The target is an alpha/beta hydrolase from Mycobacteriales, possibly just one domain of it.

Target sequence: MYLAEFVAPGPLTDDIADELSWKTAEFTSRIVLIVHGRRVGAQCLSLCWKELKIRRGTAVAVTTDRGFHPPDLEDRRALKEFTELFQTLTARR

Starting nanobody, numbered sequentially along the chain: EVQLVESGGGLVQAGGSLRLFCAASGFTDSDYDDAWLRQAPGKRREWVALISSDGQIYYADSVKDRFTISRDNAKNTVSLQMNSLKPEDTAIYFCARWGYGSPGLWGQGTQVTVSS

Modelled complex:
Amino acid sequence: MYLAEFVAPGPLTDDIADELSWKTAEFTSRIVLIVHGRRVGAQCLSLCWKELKIRRGTAVAVTTDRGFHPPDLEDRRALKEFTELFQTLTARR
Amino acid sequence: EVQLVESGGGLVQAGGSLRLFCAASGFTDSDYDDAWLRQAPGKRREWVALISSDGQIYYADSVKDRFTISRDNAKNTVSLQMNSLKPEDTAIYFCARWGYGSPGLWGQGTQVTVSS
Repeated sequence: MYLAEFVAPGPLTDDIADELSWKTAEFTSRIVLIVHGRRVGAQCLSLCWKELKIRRGTAVAVTTDRGFHPPDLEDRRALKEFTELFQTLTARR
Repeated sequence: EVQLVESGGGLVQAGGSLRLFCAASGFTDSDYDDAWLRQAPGKRREWVALISSDGQIYYADSVKDRFTISRDNAKNTVSLQMNSLKPEDTAIYFCARWGYGSPGLWGQGTQVTVSS
């Protein structure tokens, strides 16, 4: 299991949440978002993002595991790409 | 070999109902998130409903209270009950699965057409 922690640069929107949900479909890894002590599958974001109350300054953790293409490397790649996309999209003004 | 196969699509009049099925095969564990997505002509694919591995259920606002996602782990199937159908629900519907042993897989899709 791999972990990244960061502070959200900004809030989610419908479009950002949708894009992040679609990003998870690129990997076989299980991608879990941890926010305000809640654990959600990152693919849920397009449907549940409002309940997470993410805004600039919210502490966010992401975990990856169980990737097959190939094991371990896919999990690290998924973690990097998902967290980079999250921060890039939420930093836009 | 893992597979997802959608079925149950068809033509229905507005106000009618359809039930979609997703048959999953070749998966070795039970710790999956399952979803239905749809793509209408000329539009991007959108998320419709999701059921998480721990049983949490989420819907798009446009289908809330009309659609119901369910999962039968014994039969390894996921269903989408669609009631009060509208012409804007016309799309190809896909099921998708994430989790251990799942490559972010989805099926070929099943066409749903709602006539006015």

All structures and changes in binding here are a computer model's predictions, and none has been measured.

We begin with glutamine in place of the binder's Leu50, asparagine in place of Tyr100 and valine in place of Ser102, and the mutant ranks lower than the start. Leu50, in CDR2, had rested on the target's Gln43 and Cys44, and Tyr100, in CDR3, on its Arg66. The mutant has no reliable placement, so we cannot tell which mutation matters.

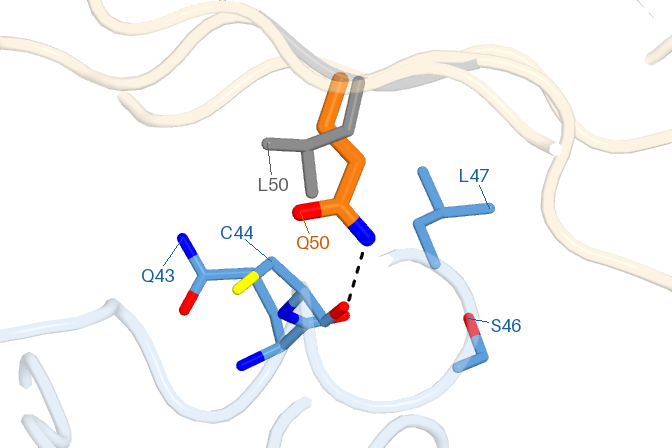
Glutamine in place of Leu50 near Gln43, Cys44 and Leu47, with the old side chain gray, the new one orange and the target's residues blue. Only one of the repeated predictions is pictured each time, with dashes for its possible hydrogen bonds; the description keeps to bonds found in a majority of the models.

Now take phenylalanine in place of Leu50, glycine in place of Tyr100 and arginine in place of Ser102. This mutant ranks higher and becomes the running best. Phe50 covers the same target residues as leucine, Gln43 and Cys44, perhaps more fully with its broad ring. Gly100 gives up the target's Arg66, and Arg102 only grazes the target. The salt bridge to the target's Arg30 passes from the binder's Asp31 to Asp33. The three mutations share the credit.

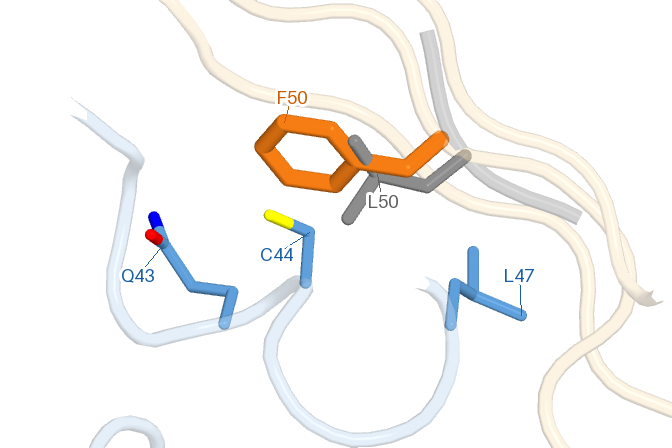
Phenylalanine in place of Leu50, beside the target's Gln43, Cys44 and Leu47.

With glutamate in place of Gln56, in CDR2, the design ranks lower. Glutamine had a hydrogen bond to the backbone of the target's Arg39. An acid might seem suited to the target's Arg38 and Arg39, yet it hardly reaches them. A likely reason is that glutamate, unlike glutamine, has no side-chain hydrogen to donate.

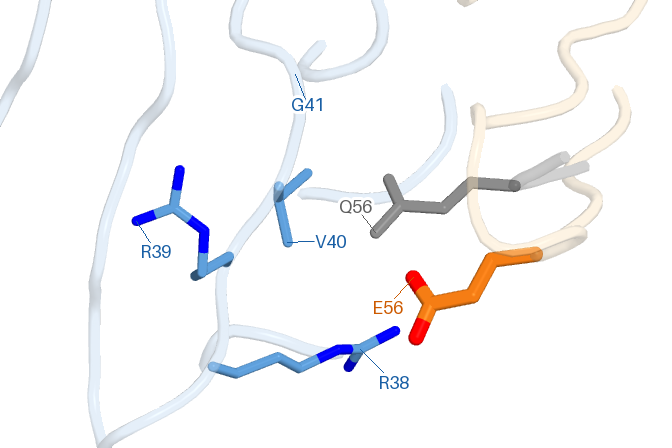
Glutamate in place of Gln56, alongside the target's Arg38 and Arg39.

Alanine in place of Ser53, glutamate in place of Tyr58 and tyrosine in place of Trp98 together rank far lower, with no dependable pose. Ser53 was peripheral, but the binder's Tyr58 had hydrogen-bonded to the target's Arg38 while lying on Cys44, Leu47 and Cys48. Trp98 had bonded to the target's Thr24 and leaned on Gln43 and Phe68. A charge on the nonpolar patch beneath Tyr58 is a plausible culprit, though not isolated here.

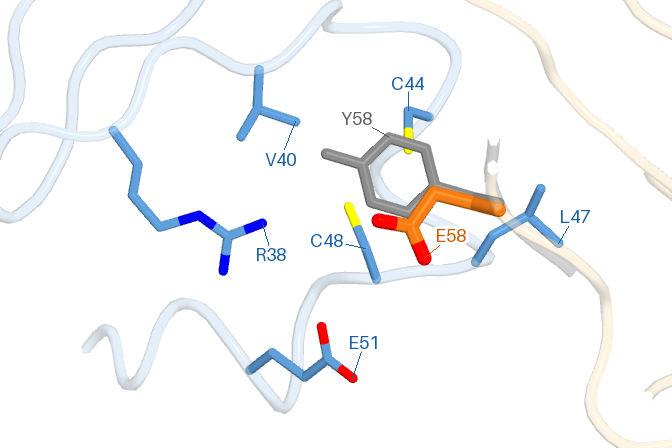
Glutamate in place of Tyr58, among the target's Arg38, Cys44, Leu47 and Cys48.

Next come lysine in place of Ser52 and phenylalanine in place of Tyr59, both in CDR2, and the pair ranks lower. Lysine reaches the target's Cys44, where serine had only skimmed Arg30, and position 59 stays marginal. But the binder's Asp33 stops packing on the target's Gln43, and its Pro103 leaves Glu26. The new contact may not repay those losses.

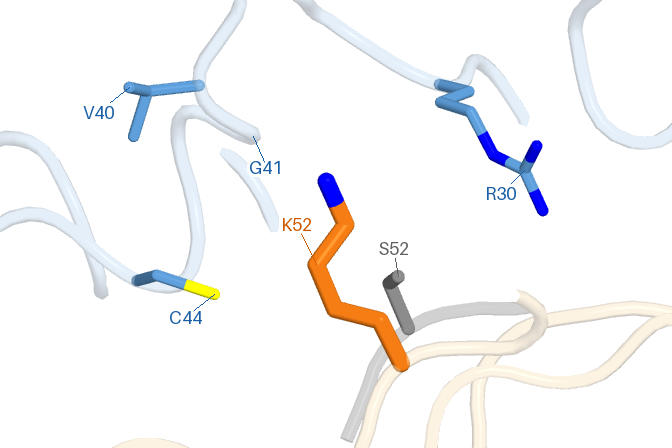
Lysine in place of Ser52, near the target's Arg30 and Cys44.

Isoleucine in place of Tyr58, with phenylalanine in place of Tyr59, also ranks below the running best. Isoleucine keeps the target's Leu47 and Cys48 but loses Cys44 and the hydrogen bond to Arg38. Greasiness alone seems insufficient at position 58, since tyrosine offers both a wide face and a hydroxyl.

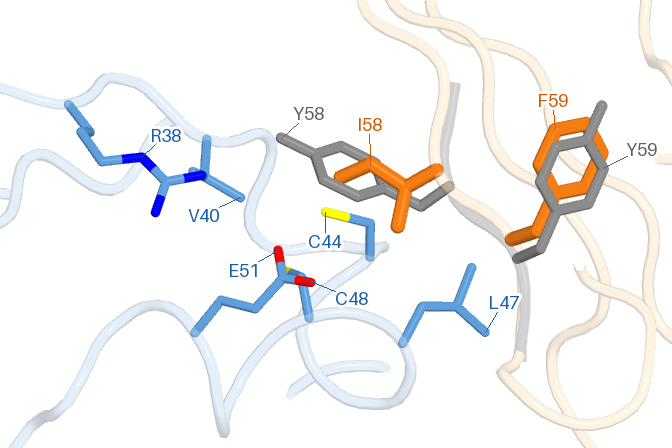
Isoleucine in place of Tyr58 and phenylalanine in place of Tyr59, with the target's Arg38, Cys44, Leu47 and Cys48.

In CDR3, tyrosine in place of Arg102 and leucine in place of Pro103 give a lower rank. Position 102 remains at the fringe, while leucine lies on the target's Phe27 and Thr28, where proline lay on Glu26 and Phe27. The binder's Trp47 and Trp98 lose their hydrogen bonds to the target's Asp18 and Thr24. Proline's rigidity may have helped seat the loop.

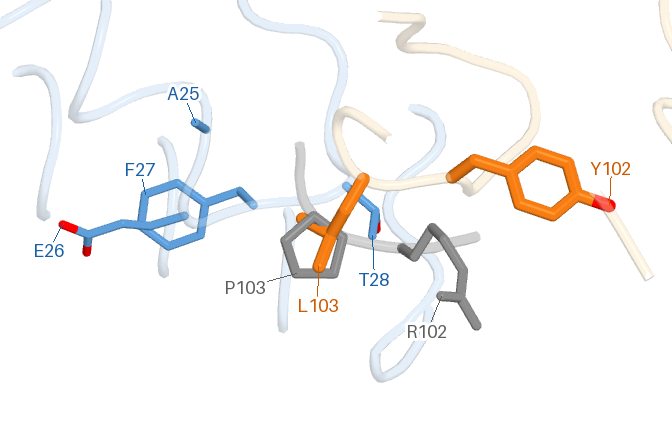
Tyrosine in place of Arg102 and leucine in place of Pro103, by the target's Glu26, Phe27 and Thr28.

Repeat those two mutations, add leucine in place of Phe50, and the mutant ranks far lower than the running best. No trustworthy pose remains. Only position 50 differs from the previous mutant, so at least in this setting the aromatic ring over the target's Gln43 and Cys44 is preferred to leucine.

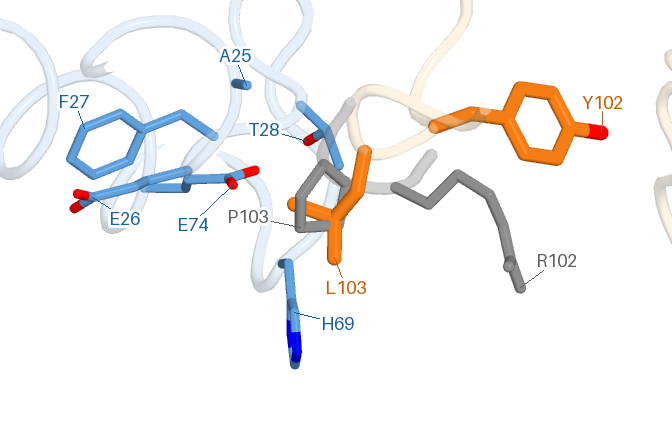
Tyrosine in place of Arg102 and leucine in place of Pro103, with the target's Ala25 through Thr28.

Glycine in place of Asp31, in CDR1, joins isoleucine in place of Tyr58 and phenylalanine in place of Tyr59, and the combination ranks lower. Position 31 has little contact before or after. The binder's Ser30 gains a backbone hydrogen bond to the target's Arg66, but Ile58 again misses the target's Arg38 and Cys44, probably the greater cost.

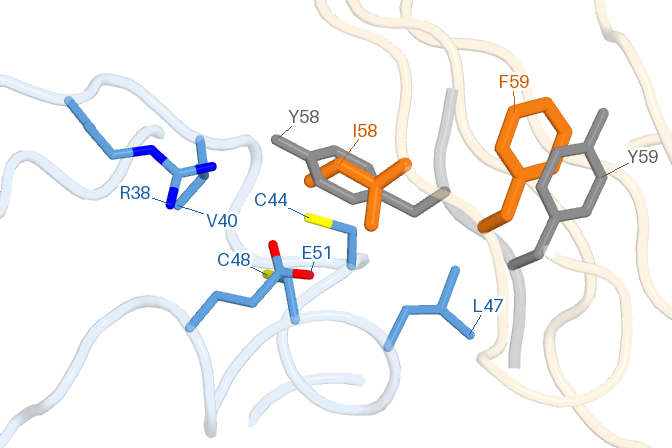
Isoleucine in place of Tyr58 and phenylalanine in place of Tyr59, facing the target's Arg38, Cys44 and Leu47.

A single mutation, glutamate in place of Gly99, ranks far lower and leaves the binder without a convincing placement. This CDR3 glycine had merely brushed the target's Phe68. A long, charged side chain may fit poorly beside that ring, or may disturb the loop's shape.

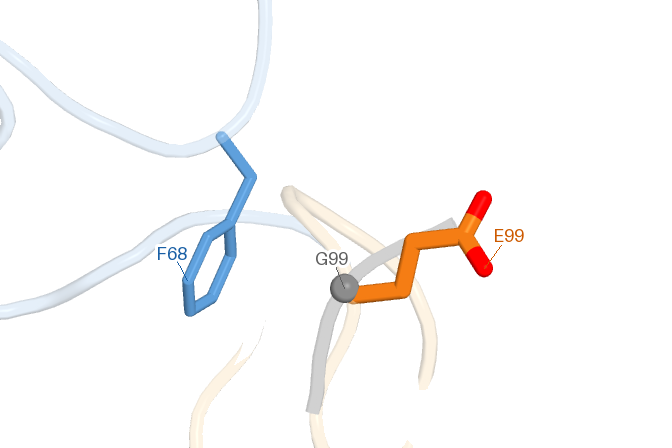
Glutamate in place of Gly99, laid onto the earlier design's pose beside the target's Phe68.

What about alanine in place of Gly99 and serine in place of Gly101? The mutant ranks lower. Both new side chains just skim the target's Thr28, and the binder's Arg44 even gains a salt bridge to the target's Asp18. The contacts do not explain this result.

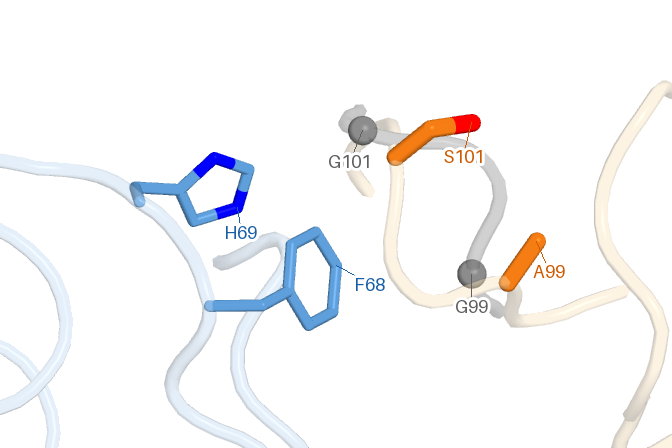
Alanine in place of Gly99 and serine in place of Gly101, near the target's Phe68 and His69.

Lysine in place of Arg102 leaves the rank about unchanged, and we keep arginine. Arginine had grazed the target's Phe27 and Thr28, and lysine grazes Phe68. Both are long, positive and little engaged, which may be why they are interchangeable here.

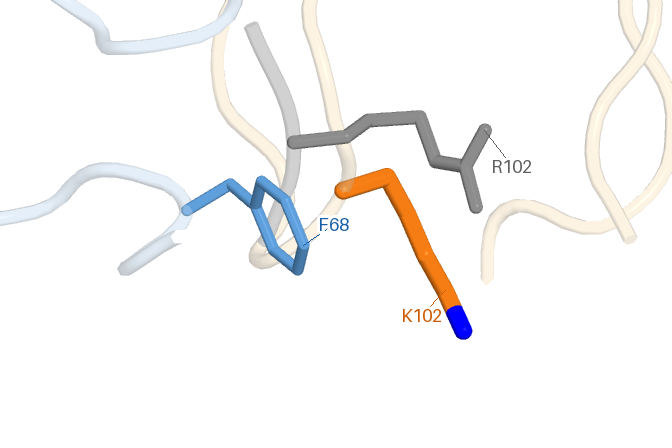
Lysine in place of Arg102 near the target's Phe68, with the old binder laid onto the new pose.

Tyrosine in place of Asp33, isoleucine in place of Phe50 and leucine in place of Pro103 rank lower as a group. In CDR1, Tyr33 lies on the target's Gly41, Gln43 and Cys44, but forfeits aspartate's salt bridge to Arg30 and hydrogen bond to Gln43. Ile50 trades the target's Gln43 for Leu47, and Leu103 moves to Ala25. In this pose, the new packing apparently cannot replace what is lost.

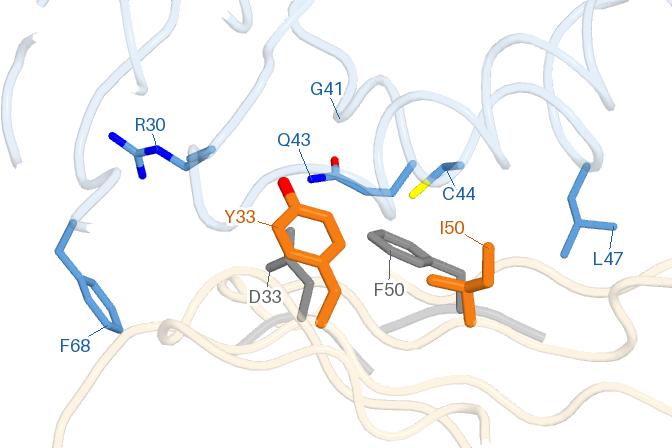
Tyrosine in place of Asp33 and isoleucine in place of Phe50, around the target's Arg30, Gln43, Cys44 and Leu47.

On its own, aspartate in place of Tyr58 ranks far lower, and no pose is credible. This isolates the importance of position 58. A short acid presumably cannot cover the target's Cys44, Leu47 and Cys48, and it brings negative charge near the target's Glu51.

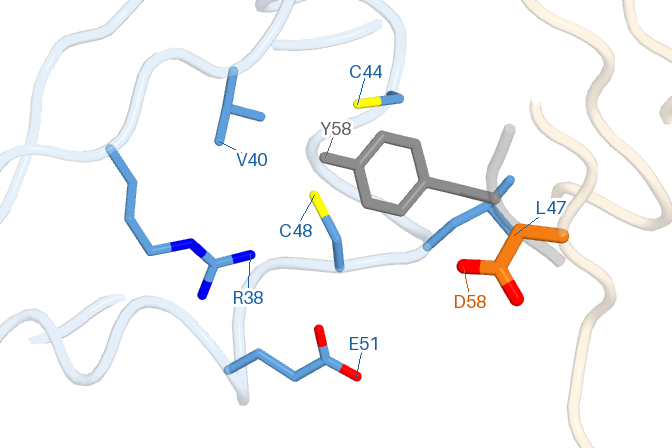
Aspartate in place of Tyr58, with the target's Arg38, Cys44, Leu47, Cys48 and Glu51.

Glycine in place of Tyr58 with isoleucine in place of Pro103 ranks far lower too, again without a settled pose. Glycine offers nothing to the patch that tyrosine covered, so missing bulk may be damaging even without a charge. Losing proline against the target's Glu26 and Phe27 could also contribute.

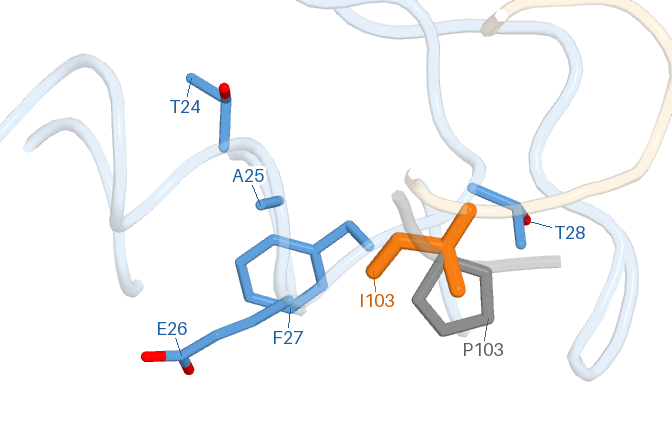
Isoleucine in place of Pro103, next to the target's Ala25, Glu26 and Phe27.

We turn to glycine in place of Tyr59, leucine in place of Trp98 and tryptophan in place of Pro103, which rank lower. The binder shifts on the target. Leu98 retains the target's Gln43 but not Thr24 or Phe68, and Trp103 sits on Ala25. The binder's Asp33 also lets go of Gln43 and Phe68, so the shift seems to cost more than it returns.

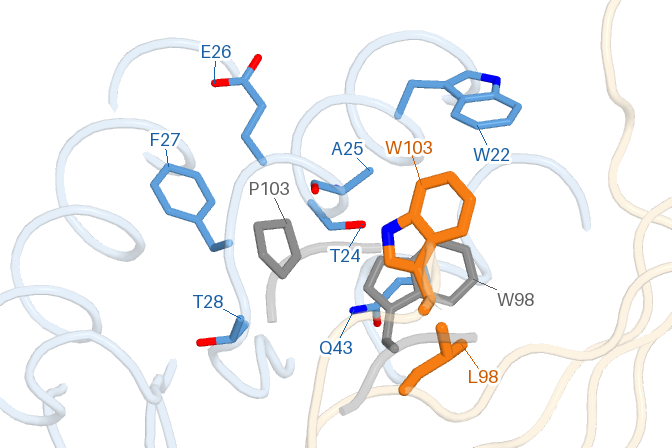
Leucine in place of Trp98 and tryptophan in place of Pro103, with the target's Thr24, Ala25 and Gln43.

Taken alone, glycine in place of Tyr59 ranks lower. Either residue scarcely meets the target's Leu47. Salt bridges appear elsewhere, while the binder's Trp47 and Trp98 lose their hydrogen bonds. The effect is probably indirect, with Tyr59 supporting the strand that carries Tyr58.

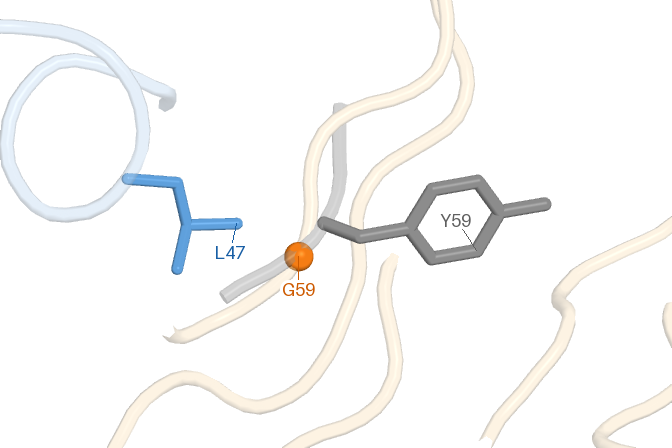
Glycine in place of Tyr59, near the target's Leu47.

With serine in place of Trp98, the mutant ranks higher and takes over as the running best. Serine gives up tryptophan's hold on the target's Thr24, Gln43 and Phe68 and makes only glancing contact. The binder shifts, bringing its Val2 onto the target's Phe68 and its Asp29 onto Arg66, while Asp31 takes the Arg30 salt bridge from Asp33. Removing the bulky ring may permit a better overall fit. Leucine here came with other mutations, including glycine at 59, so it is no clean comparison.

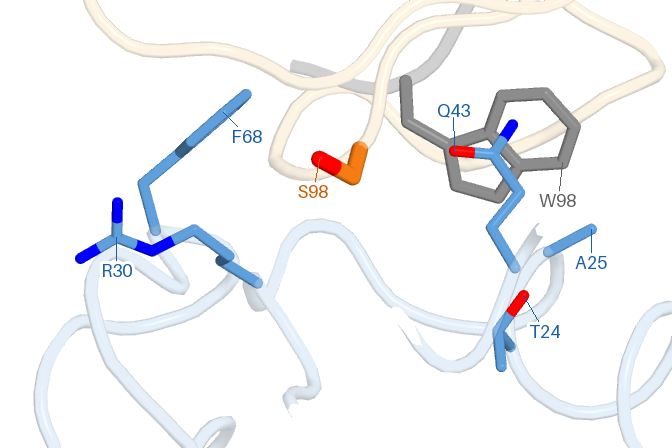
Serine in place of Trp98, among the target's Thr24, Arg30, Gln43 and Phe68.

On that background, proline in place of Gly99 and threonine in place of Gly101 rank higher, and both are carried forward. Proline packs against the target's Arg30 and Arg66, where glycine had only brushed Thr28 and Ser29. Position 101 loses its backbone hydrogen bond with the target's Phe27, but the binder's Gly100 forms one with Thr28. The binder's Asp31 exchanges its salt bridges for a backbone hydrogen bond to Arg66. Proline may stiffen the loop in a useful shape, though neither mutation is isolated, and glutamate and alanine at 99 were tried only in the earlier pose.

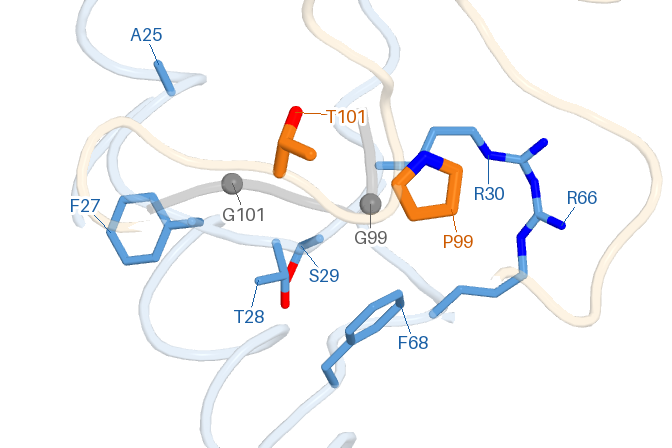
Proline in place of Gly99 and threonine in place of Gly101, with the target's Phe27, Thr28, Arg30 and Arg66.

That mutant is the best overall. It ranks far higher than the start and has a confidently predicted interface, carrying Phe50, Ser98, Pro99, Gly100, Thr101 and Arg102.

Final sequence: EVQLVESGGGLVQAGGSLRLFCAASGFTDSDYDDAWLRQAPGKRREWVAFISSDGQIYYADSVKDRFTISRDNAKNTVSLQMNSLKPEDTAIYFCARSPGTRPGLWGQGTQVTVSS

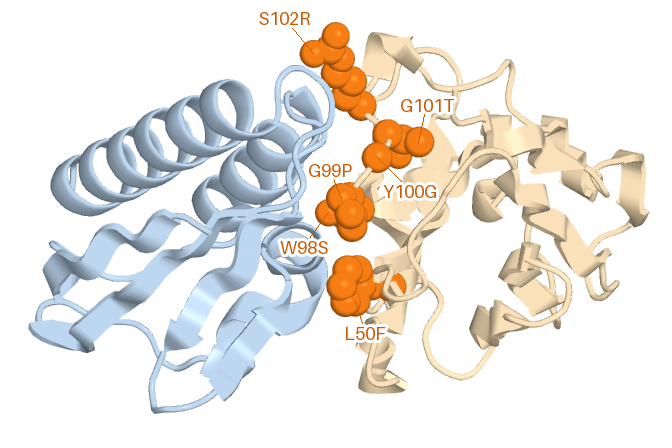
The whole final complex, with the target pale blue, the binder pale orange and the side chains that differ from the start as orange spheres.

So what does this target want? The predictions favor aromatic cover for its helix from Gln43 to Glu51. The binder's Phe50 lies on Cys44, and its Tyr58 spans Cys44, Leu47, Cys48 and Glu51, joining Gln56 in hydrogen bonding to Arg38. The framework residues Leu37, Arg45, Trp47 and Trp106 pack around the target's Trp22, although they were never varied.

In CDR3, the predictions favor a small residue at 98, the Pro99 and Thr101 pair, and proline at 103, with the backbone of Gly100 bonding to the target's Thr28. The binder's Asp29 supplies an acid for the target's Arg66, and Val2 a nonpolar partner for Phe68. They argue against acids at binder positions 56, 58 and 99, against losing the rings at 50, 58 and 59, and against assuming that an extra salt bridge means stronger predicted binding.